Q: The target is a sugar fermentation stimulation protein from Gammaproteobacteria: MRSLKRGQKHLRELMSVAAEGQRAVIFFAVLHSAITRFSPARHIDEKYAQLLSEAQQRGVEILAYKAEISAEGMALKKSLPVTL

The starting design is an 87-residue minibinder: MNYIFIIIEIILDDEDEDEEEKKWNKEAEKIMKEMTGGKQKVKVKVNLISPSSFKIEDDEDPEFNLTDDDIELVIVLALKIILERLQ

A model of the two together, with the target as the first chain:
Amino acid sequence: MRSLKRGQKHLRELMSVAAEGQRAVIFFAVLHSAITRFSPARHIDEKYAQLLSEAQQRGVEILAYKAEISAEGMALKKSLPVTL
Amino acid sequence: MNYIFIIIEIILDDEDEDEEEKKWNKEAEKIMKEMTGGKQKVKVKVNLISPSSFKIEDDEDPEFNLTDDDIELVIVLALKIILERLQ
């Protein structure tokens, strides 16, 4: 609940920064081992999903990476396609 | 030397904790200052969020028990990727 409204506020801040000609980046680090793609869950937070799509259109850079944990440590080696 | 606003969303099976996120914001800014020698104007926010807000196509995943050191490592790795992209 609180994180959903905070996430919406952050997306609006990112878009404001991008509108000023500055760089705005949102980076999703996903710590689930079996994922193959990344997209917002519209049925849970439709407004967040709408804002994320709008942010991309307004020049916010959206990155998603899958974390891999092994005996040698953690790595963010696999980028995930972002479906909006 | 443009201003860069970065939000890092760490998606794990843990619940959000407001006090922990303020701690991670401070840690992320310290890491950026060290990585850039203080020469890049940045704002960094780090949030730990539930995977339920995202479509994550799971199979049978092992449960992760992440330490603060693990979370810090994720932040370092994310910032490295972002800095490489900025160049």

How does it sit?

A: The binder's first strand pairs with the target's backbone from R23 to L31. A long binder loop follows the target's H32 to A41, and the second helix covers the target's F27, M74 and L76. All structures and binding effects here are computed, and only experiments could confirm them.

Q: What does K to Y at binder position 45 do?

A: K45 rests against the target's H10 and forms a salt bridge with its E13. The predicted effect is neutral. Tyrosine keeps the H10 contact without the bridge, which suggests that this charge pair is dispensable.

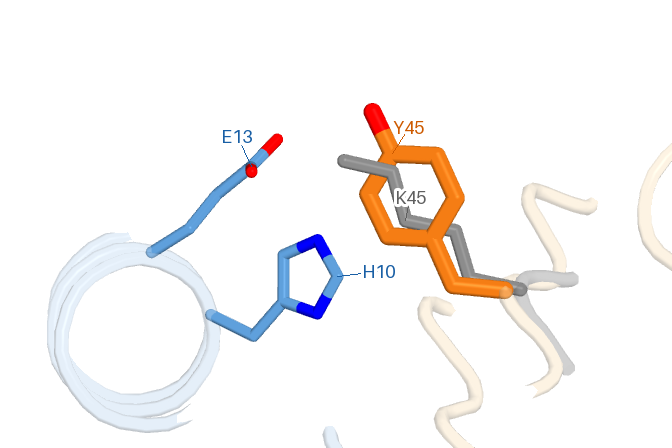
K to Y at position 45 beside target H10 and E13, with the old side chain gray, the new one orange and target residues blue. Only one of the repeated predictions is pictured each time, with dashes for its possible hydrogen bonds; some don't hold up in repeat predictions, and the text doesn't count them.

Q: What about E to P at position 9 with R to L at position 85?

A: E9 lies against target I26 and F28 and makes backbone hydrogen bonds with F27 and A29, while R85 touches target L63. This mutant has a negative predicted effect. Proline lacks an amide hydrogen and loses the F27 bond, probably weakening the strand pairing. L85 only grazes the target, so either edit could be responsible.

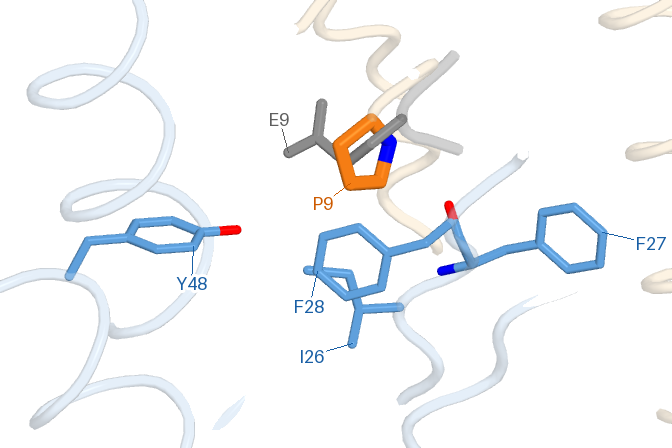
E to P at position 9, with target I26, F27, F28 and Y48.

Q: And D to L at position 13?

A: This loop aspartate just brushes target H32. The prediction is essentially unchanged. Leucine makes the same faint contact, apparently finding little surface to cover.

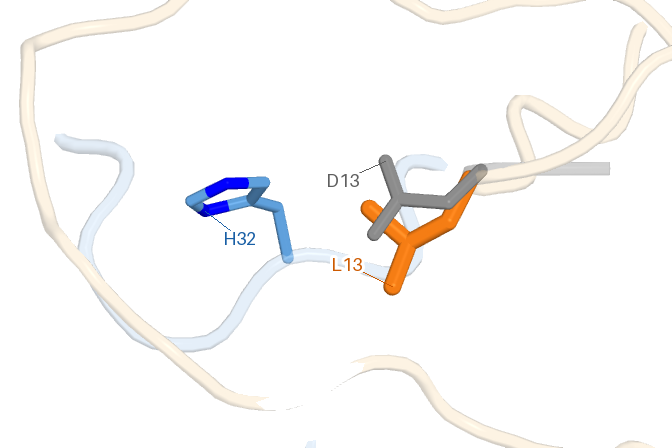
D to L at position 13, near target H32.

Q: How about I to Q at position 4 and I to H at position 10?

A: These first-strand isoleucines lean on target R23 and L31, respectively. Together the edits are predicted to have a negative effect. Both replacements hardly reach the target, and binder Y3 loses its hydrogen bonds to Q22 and R23. Isoleucine favors strands, so these polar substitutes may loosen the pairing, though their separate roles are unknown.

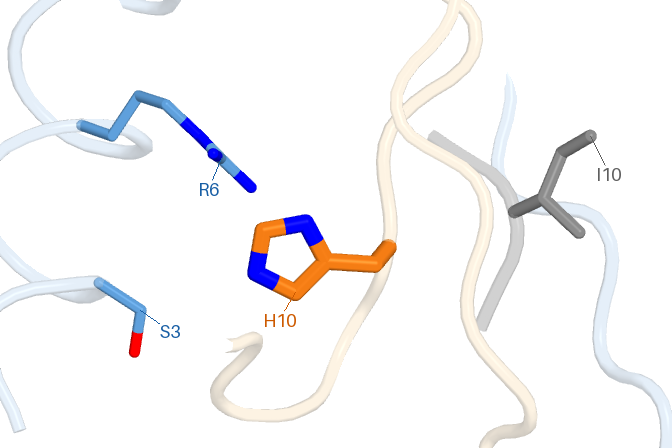
I to H at position 10, with target S3 and R6 and the old binder overlaid on the new pose.

Q: What happens with F to Y at position 64?

A: F64, in the long loop, contacts target L31 and I69. The predicted effect is neutral. Tyrosine keeps both, touches H32 and hydrogen-bonds to the backbone of S33, perhaps gaining little because water satisfies a hydroxyl equally well.

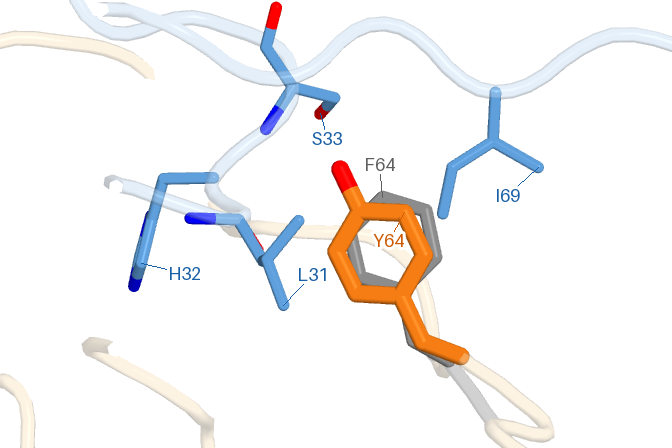
F to Y at position 64, with target L31, H32, S33 and I69.

Q: And E to D at position 21?

A: E21, in the first helix, forms a salt bridge with target R6. No real change is predicted. Aspartate pairs with both R2 and R6, so extra charge pairing here seems to buy little.

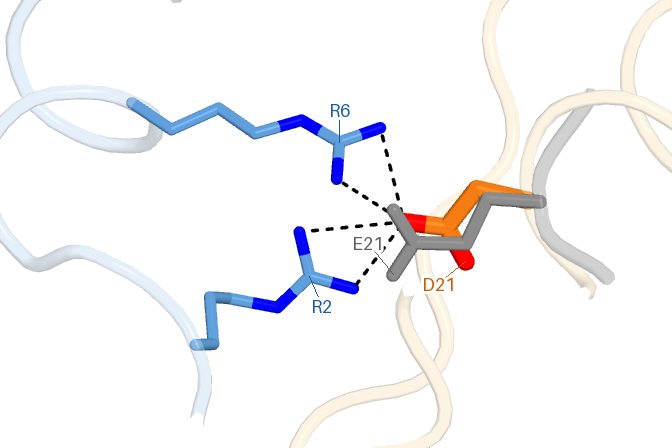
E to D at position 21, with target R2 and R6.

Q: What about D to N at position 61?

A: This loop residue hydrogen-bonds to target S33 and the backbone of A34. The mutant is predicted to match the baseline. Asparagine instead bonds to the backbone of L31 and touches H32, plausibly an even trade.

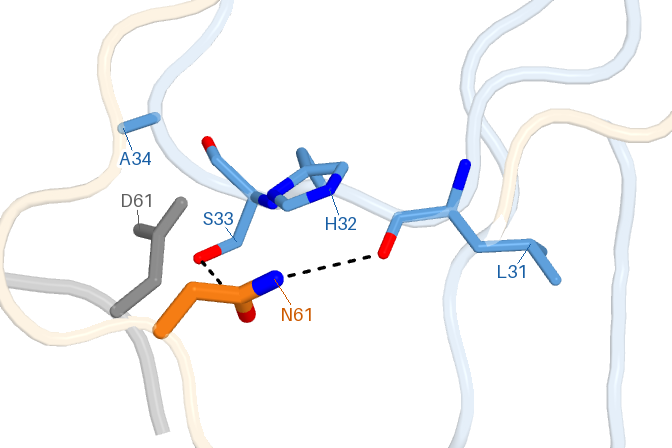
D to N at position 61, with target L31, H32, S33 and A34.

Q: What follows from D to E at position 18 with V to Q at position 74?

A: D18 forms salt bridges with target R2 and R6, and V74, in the second helix, touches target M74. The predicted effect is positive, and this mutant becomes the baseline. E18 gives up its bridges, while Q74 contacts target L31 and M74 and hydrogen-bonds to the backbone of M74 and L76. An amide anchoring the helix is a plausible explanation, but neither edit appears alone.

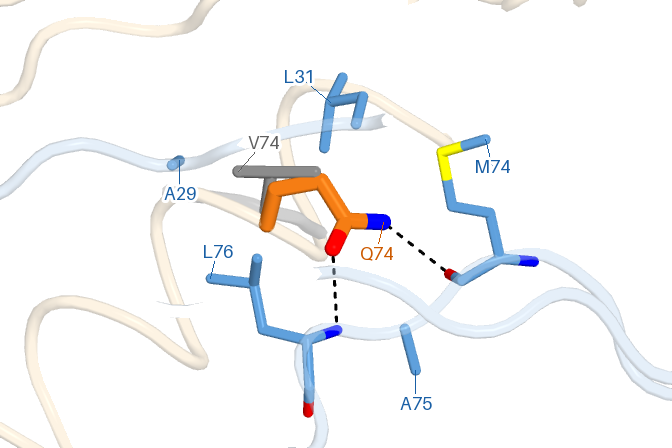
V to Q at position 74, with target A29, L31, M74, A75 and L76.

Q: How about E to R at position 17 and E to K at position 18?

A: E17 has no lasting target contact, and E18 only skims target R2. The pair comes out neutral in the prediction. R17 stays unengaged and K18 sits near the like charge of target R6, where water may screen the repulsion.

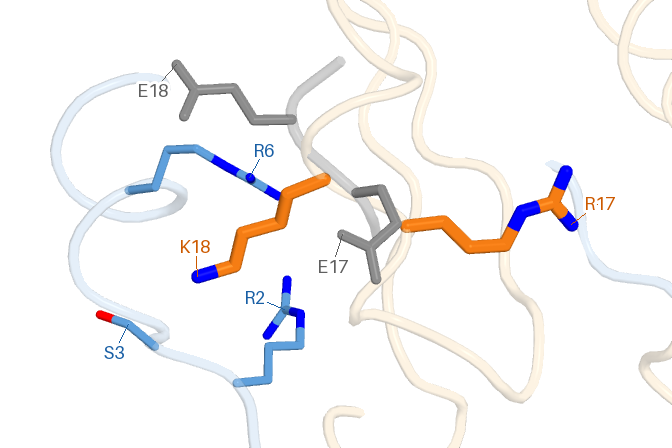
E to R at position 17 and E to K at position 18, with target R2, S3 and R6.

Q: And F to I at position 64?

A: In this baseline, F64 touches target H32, I69 and M74. Its replacement has a neutral predicted effect. Isoleucine retains only M74, suggesting that an aromatic ring is optional.

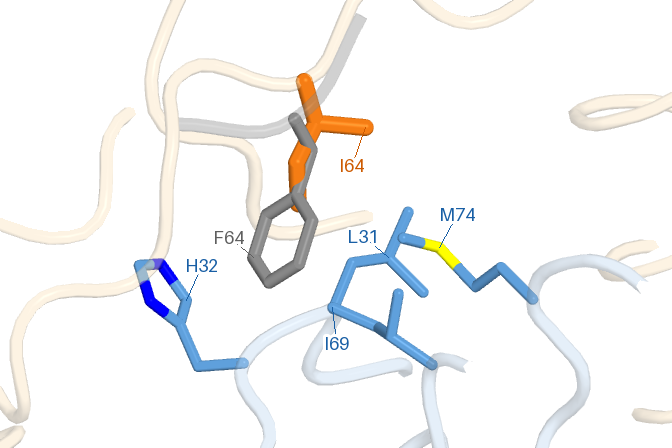
F to I at position 64, with target L31, H32, I69 and M74.

Q: What about E to L at position 17 with A to V at position 78?

A: E17 is unengaged, while A78, in the second helix, sits against target F27. The predicted effect is strongly negative. L17 reaches target R2, V78 adds target L76, and binder Q74 loses its hydrogen bond to M74. The branched valine may crowd a tight spot and shift the helix, though the leucine could also contribute.

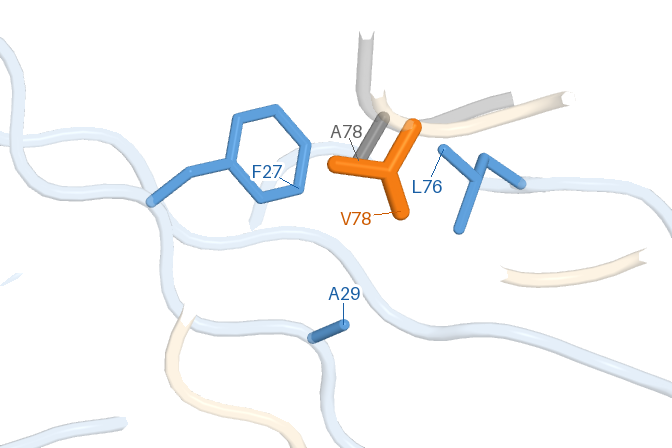
A to V at position 78, with target F27, A29 and L76.

Q: What do L to I at position 66 and L to F at position 86 do?

A: L66 touches target M74, and the terminal L86 lies against target R23 and hydrogen-bonds to it through the backbone. Predicted binding stays level. I66 adds target L31, and F86 still touches R23 while the hydrogen bond passes to binder I82. Both sites seem to accept another hydrophobic shape.

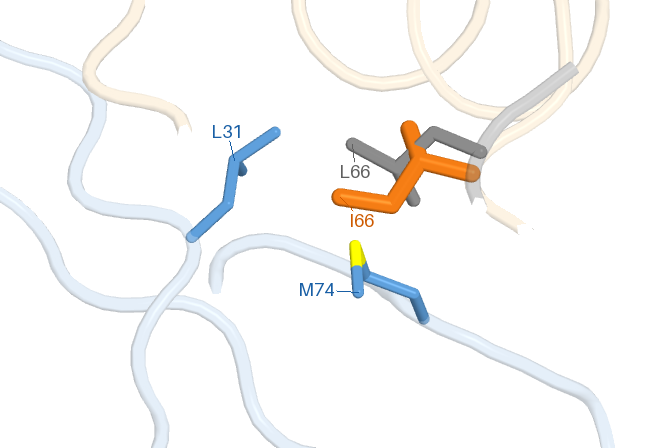
L to I at position 66, with target L31 and M74.

Q: And F to R at position 5 with I to L at position 56?

A: F5, in the first strand, covers target E13, L14 and V17, and I56 touches target H32 and I35. The combined predicted effect is neutral. R5 keeps the strand pairing and the L14 and V17 contacts, and takes over the E13 salt bridge from binder K45, perhaps offsetting the missing ring. L56 keeps only I35.

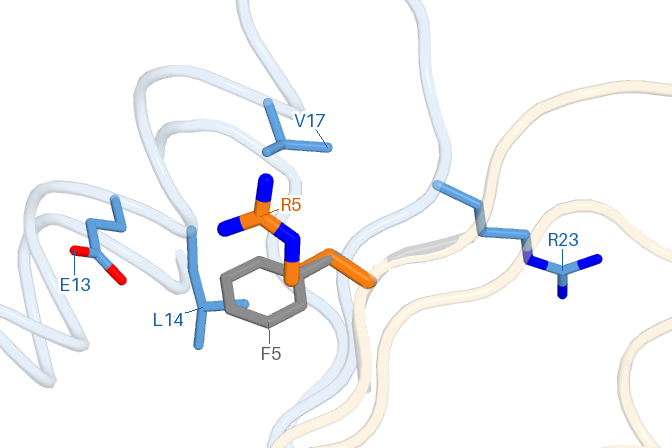
F to R at position 5, with target E13, L14, V17 and R23.

Q: What if F to R at position 5 comes with D to S at position 58?

A: F5 starts from the same contacts, and D58 touches target A34. Again the prediction is level with the baseline. R5 bridges to target E13 in place of K45, while S58 touches target I35 and hydrogen-bonds to the backbone of A34. Gains and losses may cancel.

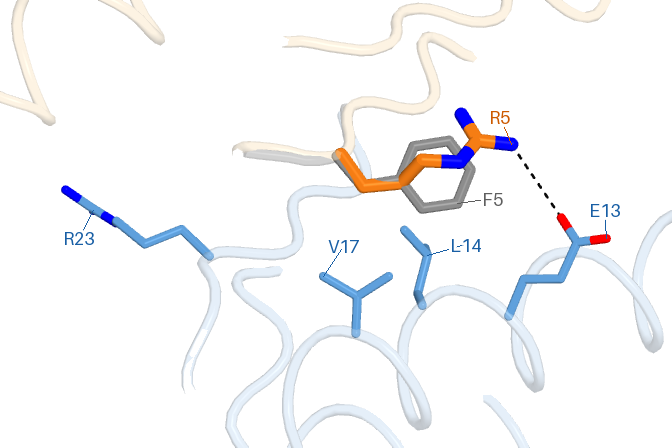
F to R at position 5 in this mutant, with target E13, L14, V17 and R23.

Q: How about S to D at position 53 and Q to N at position 74?

A: S53 pairs its backbone with target A41, and Q74 bonds to the backbone of target M74 and L76. The effect is predicted to be neutral. D53 keeps its pairing and touches target L4. N74 preserves the hydrogen bonds, consistent with the amide mattering more than its reach.

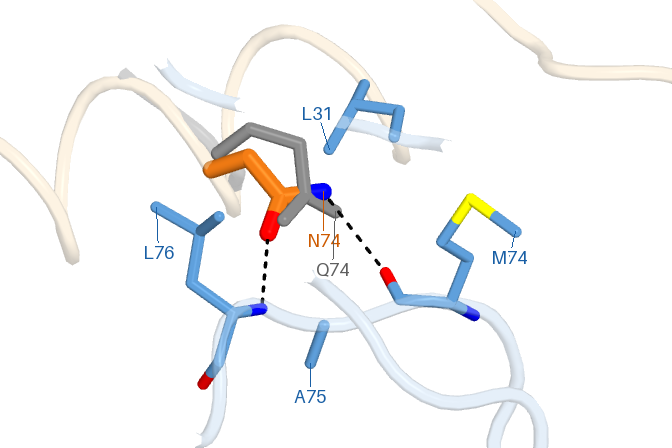
Q to N at position 74, with target L31, M74, A75 and L76.

Q: What does E to A at position 21 do?

A: E21 still forms its salt bridge with target R6. Here the predicted effect is positive, making this mutant the baseline. Alanine scarcely meets R6, but binder D16 now pairs with it, and binder E17 with target R2. A small, helix-friendly residue may let the neighboring loop bring its own acids into place.

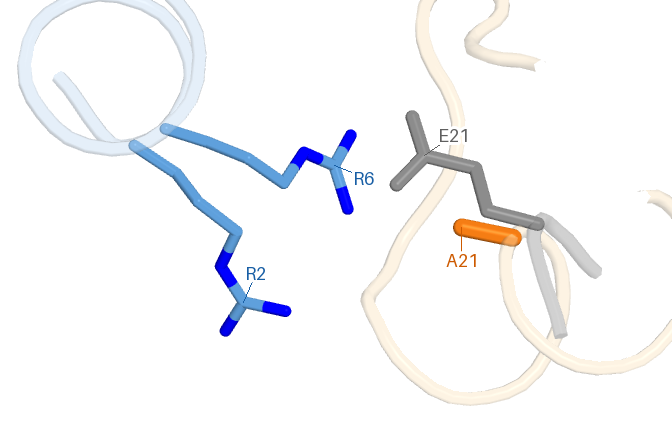
E to A at position 21, with target R2 and R6.

Q: And F to R at position 5 alone?

A: F5 still covers target E13, L14 and V17. Against this baseline, the predicted effect is negative. R5 keeps L14, V17 and the backbone pairing but forms no bridge to E13, so its charge may go uncompensated beside a hydrophobic patch. The earlier neutral mutants have that bridge, along with companion edits and a different baseline.

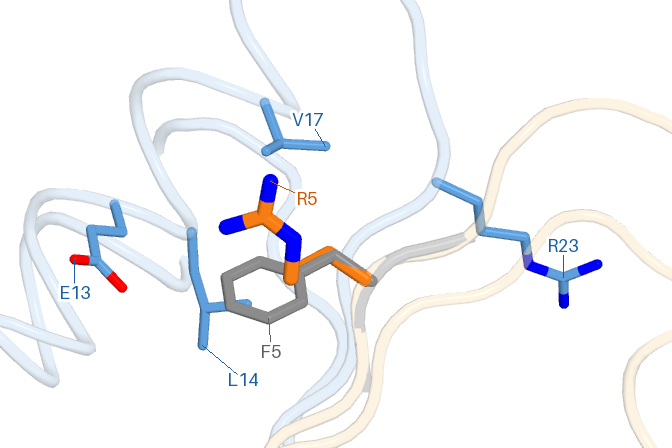
F to R at position 5 alone, with target E13, L14, V17 and R23.

Q: What about A to L at position 21?

A: A21 is only faintly in touch with target R6. The edit has a negative predicted effect. Leucine presses against R6, while binder I8 loses target F27, and binder I10 and I11 lose contacts with L31. Hydrophobic bulk here may push the first strand out of position.

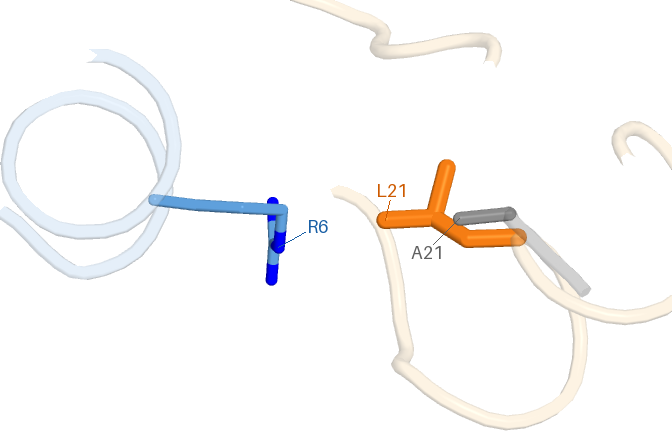
A to L at position 21, beside target R6.

Q: Which design is best overall?

A: The one carrying D to E at position 18, E to A at position 21 and V to Q at position 74. Its predicted binding is far better than the start's, and the modelled interface is confident: MNYIFIIIEIILDDEDEEEEAKKWNKEAEKIMKEMTGGKQKVKVKVNLISPSSFKIEDDEDPEFNLTDDDIELQIVLALKIILERLQ

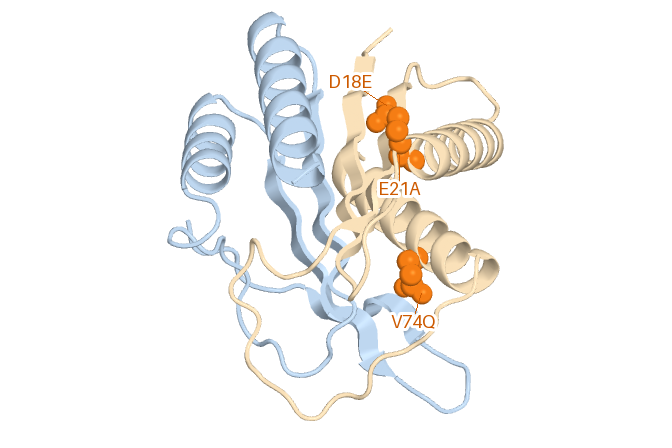
The final complex, with the target pale blue, the binder pale orange and the changed side chains as orange spheres.

Q: What does this target want from a binder?

A: The predictions favor an unbroken strand from binder positions 3 to 11 paired with target R23 to L31, with F5 over target L14 and V17 and isoleucines at 4, 7, 10 and 11. In the long loop, binder F54 covers target F28, F38 and Y48, while positions 64 and 66 tolerate several hydrophobic shapes.

In the second helix, they favor an amide at 74 that reaches the backbone of target M74 and L76, and a small residue at 78, with I81 and I82 around target F27. Alanine suits position 21, with nearby loop acids meeting target R2 and R6.

They disfavor leucine at 21 and an unpaired arginine at 5. Proline at 9, polar residues at 4 and 10, and valine at 78 also look risky, although that evidence comes from paired edits.